Side-chain replacements in a minibinder against 7,8-dihydroneopterin aldolase

The target was 7,8-dihydroneopterin aldolase from Bacteroidota, with the sequence: MTSRIAIQNMQFHGFHGCLPEEAVIGTTYTVCVEFVFDIKTAAHNDSLEDTIDYGEVFDICKTVMLQRQKLIETVACKMFESLKKRFVMAQSIQLKLCKWHPPIDGPVEQACIILNT

The starting minibinder, of 63 residues, had the sequence: MKSREEELEALLRAIRVLYRLIKADPSAREEYANYSDLREEFPGFTYHEILEAARRVIREEEQ

Co-folded model of the target and the binder:
Amino acid sequence: MTSRIAIQNMQFHGFHGCLPEEAVIGTTYTVCVEFVFDIKTAAHNDSLEDTIDYGEVFDICKTVMLQRQKLIETVACKMFESLKKRFVMAQSIQLKLCKWHPPIDGPVEQACIILNT
Amino acid sequence: MKSREEELEALLRAIRVLYRLIKADPSAREEYANYSDLREEFPGFTYHEILEAARRVIREEEQ
């Protein structure tokens, strides 16, 4: 059996971007994180210590999100590195960071960065 | 009945307050991020229109 743990669509209000007005009003960001992680020990012991704590995942993402950056690539890379550093027990990690309402002259709903180990 | 011009003036005032708070203390962004969205306060404006209003406020404040 292979297993994954996913924390889907964590929502944040962030102020990233190159435009000065983005630093004032911000926009919505969504973050999805997925871990390839063997859950058998945690399921057997029914114990939080044996799994990936999604409260802790959220807190890491929030801490990085609060640090305003110009590029969402920078945000995604910092967030991904923090997750990799904390969750060394995961076989692999996928991060998807989406910025809603990007300031593009055209009908674009989101701009996303997707990172994989 | 509020005119569109009156609604825009209210939006500009709200953004101006936010701009001045953030300029005085950048950590005010964290408080705003936990508070309410300008789109909720001003449902008659799209996000793009709010962005344009913010651009105008910044230009006026920095002259």

The site centred on target residues P20 to I25, a helical stretch with acidic E21 and E22 beside hydrophobic V24 and I25. Around it lay H13, F15, G26, T27, T28, L66, R68 and the loop carrying H101. The binder's first helix rested on V24, its second helix and the following loop reached F15, and its fourth helix covered E21 and I25. All structures were models, and all binding outcomes were predicted from them rather than measured. Each mutant was compared with the baseline, the best design up to that point.

When introduced into this binder, A to K at position 33, Y to G at 35 and Y to H at 47 improved predicted binding. G35 formed a backbone-to-backbone hydrogen bond with target I25, where the tyrosine had made no steady contact, plausibly because glycine let the main chain approach. Binder N34 took over target H13 and F15 from positions 32 and 33. H47 kept target T27 and H101 but gave up I25 and the hydrogen bond to G26. No single replacement could be credited, and all three entered the baseline.

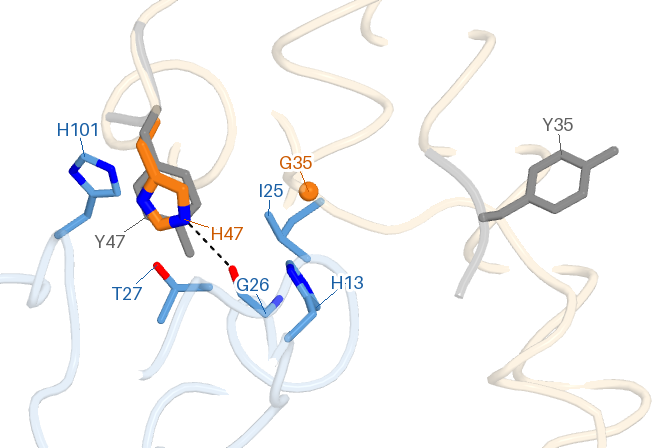
Y to H at 47 and Y to G at 35 near target H13, I25, G26, T27 and H101, with old side chains gray, new ones orange and target residues blue. Dashes in these pictures mark polar contacts in a single prediction; the discussion ignores those that don't recur across predictions.

The mutant with L to A at position 18 and L to E at 51 was predicted to bind much worse. A18 in the first helix no longer reached target V24, and E51 in the fourth retained I25 but left E21 and E22. Lost hydrophobic packing and a carboxylate near two target glutamates were both plausible causes. The baseline stood.

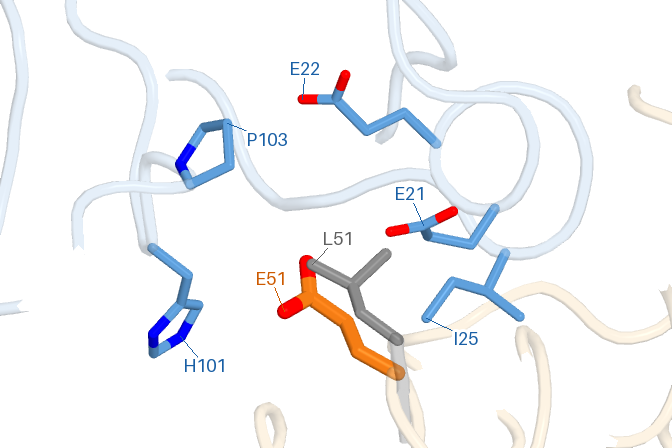
L to E at 51, with target E21, E22, I25, H101 and P103.

The binder was next changed by R to E at position 56, with no net effect on computed binding. Neither side chain steadily touched the target, which probably explained why this fourth-helix position tolerated charge reversal. The replacement was not kept.

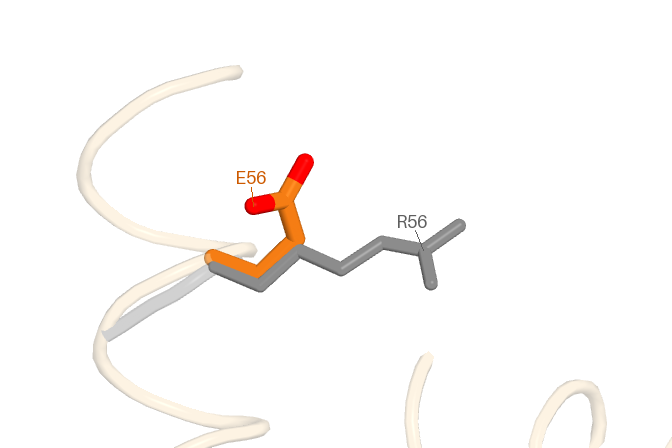
R to E at 56, with no target residue near enough to draw.

Following Y to I at position 32, predicted binding was sharply reduced. Neither residue at this loop position made steady target contact, so the cause was unclear. Binder L18, N34 and A54 lost their packing on target V24, F15 and I25 respectively, suggesting an indirect shift. The baseline kept its tyrosine.

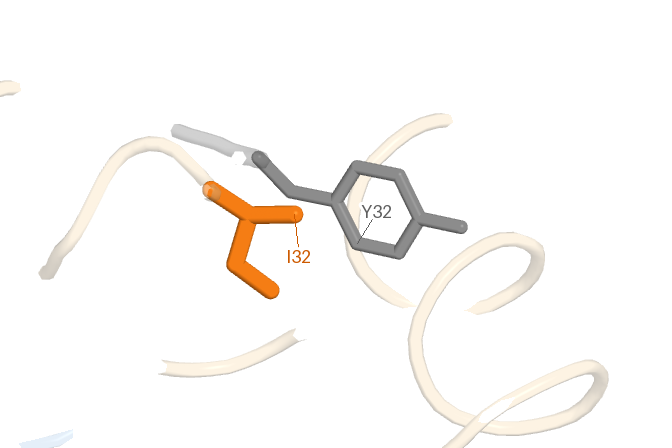
Y to I at 32, with no target residue within drawing range.

For Y to K at position 19 with R to K at 55, the prediction was a large drop in binding. The lysines still lay against the same target residues, V24 and E21 respectively, although binder N34 lost target F15. These contacts did little to explain the drop, and the pair was discarded.

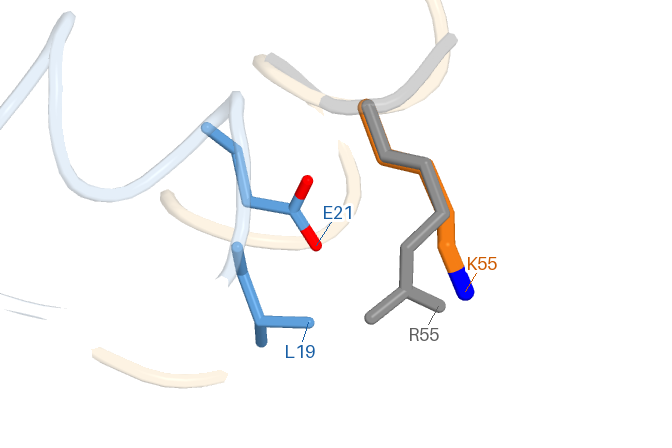
R to K at 55, with target L19 and E21.

Introduced together, L to W at position 18, S to E at 36 and R to D at 55 severely impaired modelled binding. The bulky W18 only grazed target V24, and D55 put a negative charge beside target E21, where arginine had been complementary. E36, in the third helix, gained a hydrogen bond to target T28. Repulsion was a reasonable but unisolated explanation, and none of the three was retained.

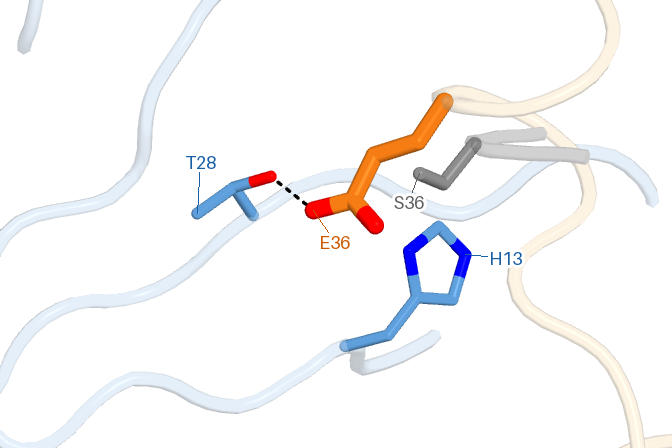
S to E at 36, with target H13 and T28.

The mutant carrying Y to E at position 19 was expected to bind far worse. E19 still touched target V24, but binder N34 lost target H13 and F15, and binder G35 lost its hydrogen bond to I25. A carboxylate may have been ill suited to a valine on an already acidic helix. The baseline was unchanged.

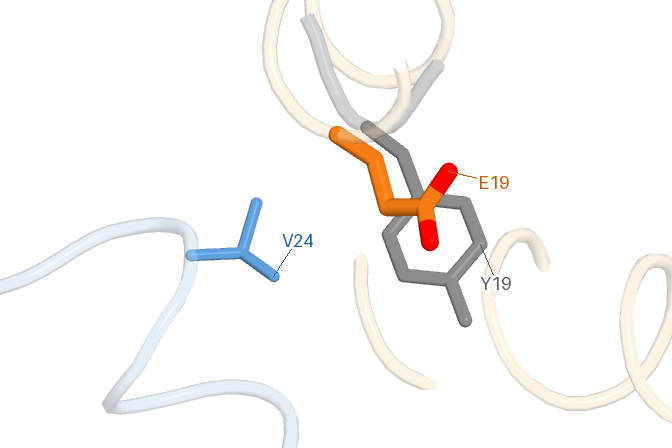
Y to E at 19, with target V24.

Changing the binder by E to K at position 30 and R to F at 55 led to a large predicted impairment. K30, in the second helix, largely withdrew from target L66. F55 still lay on target E21 but could not complement its charge. Either replacement might have been responsible, and both were dropped.

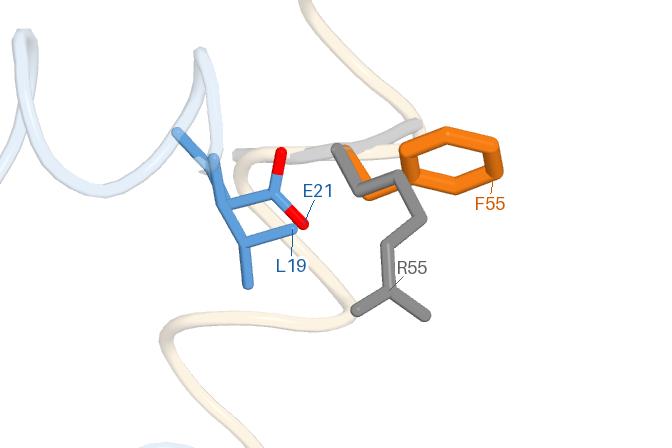
R to F at 55, with target L19 and E21.

After N to P at position 34, computed binding was enhanced. The proline kept the asparagine's contacts with target H13 and F15 and added I25, while binder R29, K33 and R39 gained packing on target A23, H13 and H101 respectively. Its nonpolar ring probably suited this patch and may have stiffened the start of the third helix. This mutant became the baseline.

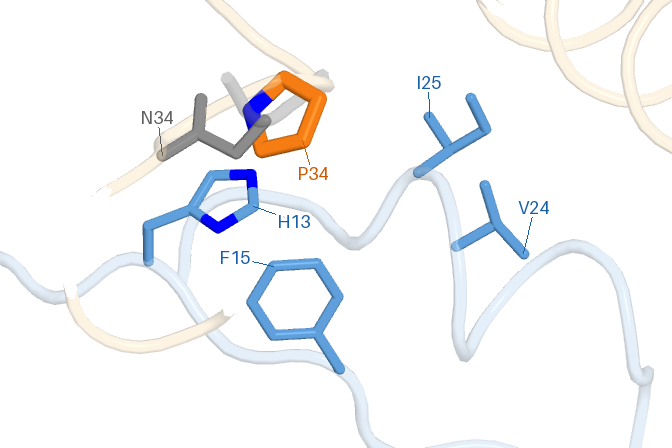
N to P at 34, with target H13, F15, V24 and I25.

With L to I at position 18 and Y to I at 32, predicted binding went up. I18 touched target V24 more lightly than leucine had, I32 skimmed target H13 and F15 as tyrosine had, and binder L51 gained target P103. The contacts offered no clear explanation. Since I32 had been unfavourable earlier, its effect apparently depended on I18, P34 or both. The pair was carried forward.

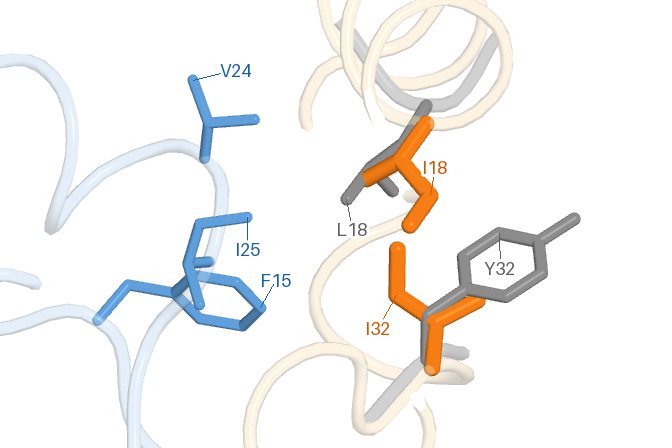
L to I at 18 and Y to I at 32, with target F15, V24 and I25.

When introduced into this baseline, L to M at position 38 had no appreciable effect on predicted binding. The flexible methionine reached from the third helix to pack on target I25, which leucine had only brushed. That extra contact brought no evident benefit, and leucine stayed.

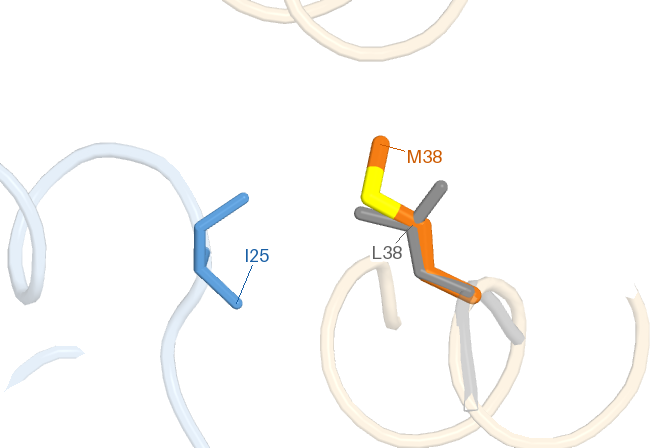
L to M at 38, with target I25.

The mutant with K to E at position 33 and G to R at 35 bound much worse in the models. E33 lost target H13, and R35 lost both backbone hydrogen bonds that glycine had made, to target H13 and I25. Binder P34 also left target F15 and I25. A large side chain at 35 plausibly prevented close approach, although the charge reversal could have contributed. Neither was adopted.

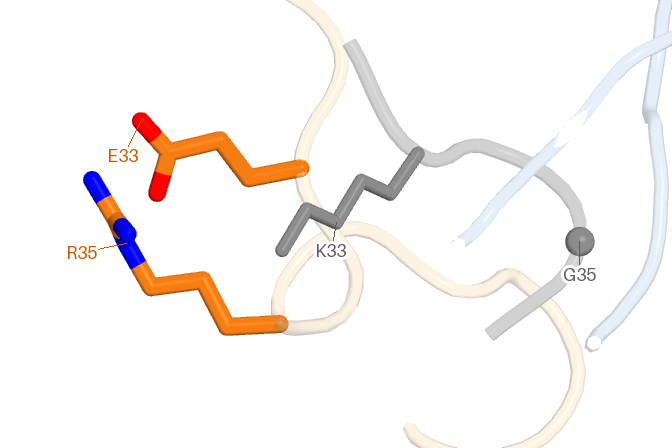
G to R at 35 and K to E at 33, with the old binder laid onto the new pose and no target residue close enough to draw.

The binder was then altered by R to K at position 29 and L to K at 38, and a large impairment was predicted. K29 kept target F15 and the hydrogen bond to the A23 backbone, and stayed near the like-charged R68, but no longer packed on A23. K38 brought a charge to the edge of target I25. Binder I22, K33 and P34 also lost contacts, suggesting a general loosening. The baseline remained.

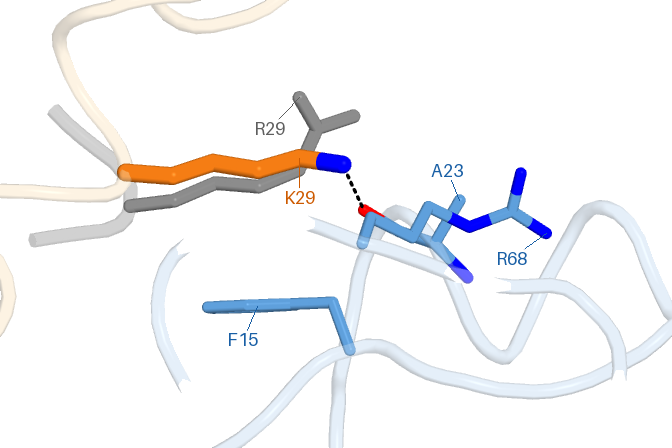
R to K at 29, with target F15, A23 and R68.

Following Y to R at position 19, modelled binding was essentially unaltered. Arginine packed on target V24 as tyrosine had, though binder I58 lost V24. An aromatic ring was thus apparently dispensable, and the earlier glutamate may have suffered from its negative charge or shorter reach. Tyrosine was kept.

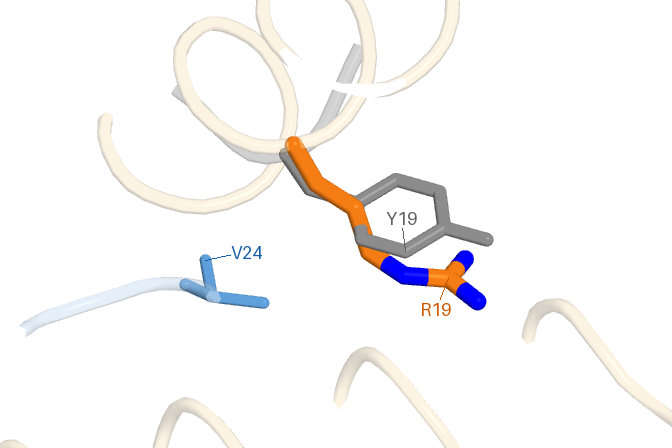
Y to R at 19, with target V24.

For S to Q at position 36, predicted binding was flat. Serine had grazed target H13 and T28, and glutamine grazed only H13, consistent with a peripheral position. The baseline did not change.

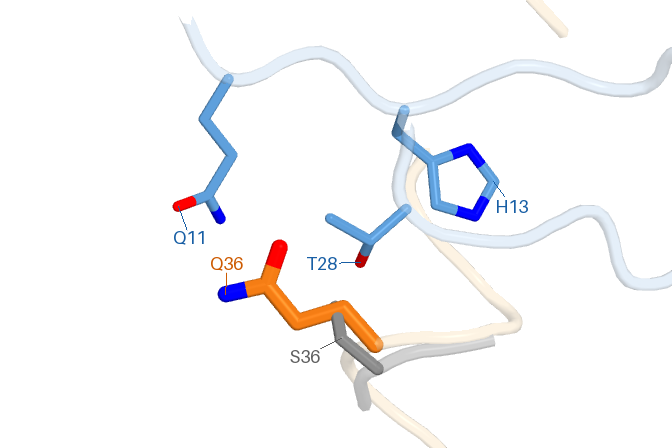
S to Q at 36, with target Q11, H13 and T28.

Introducing I to V at position 58 left computed binding about the same. The shorter side chain kept target P20 but lost E21 and V24, while binder I18 and L38 gained packing on target V24 and I25, perhaps in compensation. Isoleucine remained.

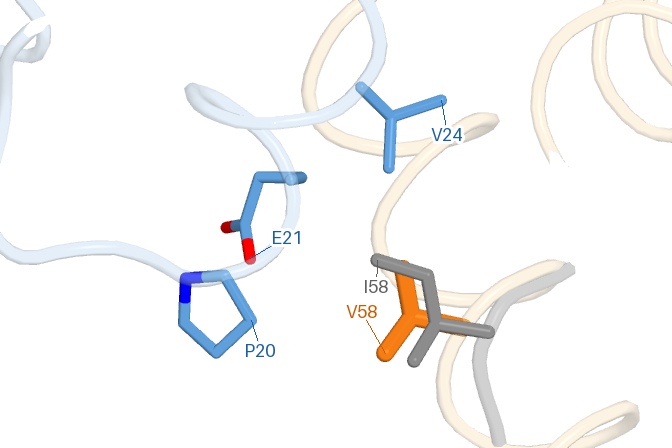
I to V at 58, with target P20, E21 and V24.

The mutant with P to R at position 34 and R to E at 55 was predicted to bind far worse. The complex could not be modelled reliably, so its new contacts were unknown. Losing the proline on target F15 and I25, or placing an acid beside target E21, could each have been responsible. Both were rejected.

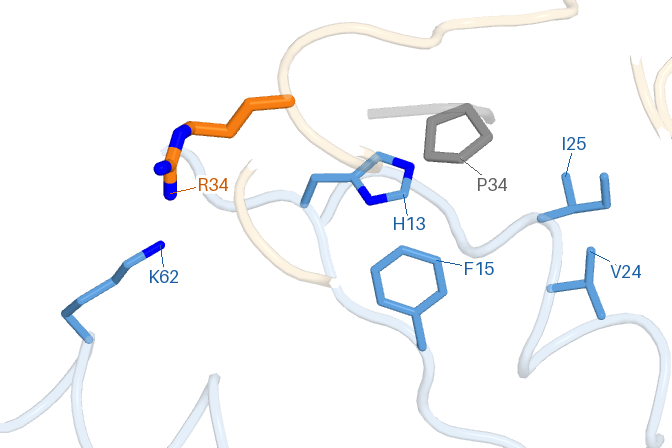
P to R at 34, with the mutant laid onto the earlier design's pose beside target H13, F15, V24, I25 and K62.

The best design therefore carried I18, I32, K33, P34, G35 and H47. It was predicted to bind far better than the starting binder, with a confidently modelled interface, and its sequence was: MKSREEELEALLRAIRVIYRLIKADPSAREEIKPGSDLREEFPGFTHHEILEAARRVIREEEQ

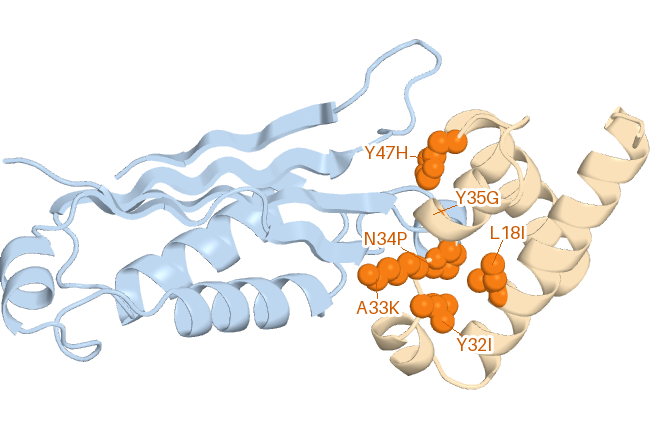
The final complex, with the target pale blue, the binder pale orange and side chains differing from the start as orange spheres.

Overall, the predictions favoured nonpolar cover for target V24 and I25, supplied by binder I15, Y19, I22, I50, L51, A54 and I58, with arginine tolerated at 19 and valine at 58. They favoured proline at binder position 34 against target F15 and I25, followed by glycine, whose backbone hydrogen-bonded to H13 and I25. The preferred design also placed R29 at target F15 and A23, H47 at T27 and H101, and R55 beside E21. Every mutant lacking R55 was predicted to be much worse, though each carried other replacements. Binder positions 36 and 56 accepted some variation, while 32 depended on context. The predictions argued against glutamate at 19 and, less conclusively, against acids at 51 and 55 near the target's glutamates and arginine at 34 or 35.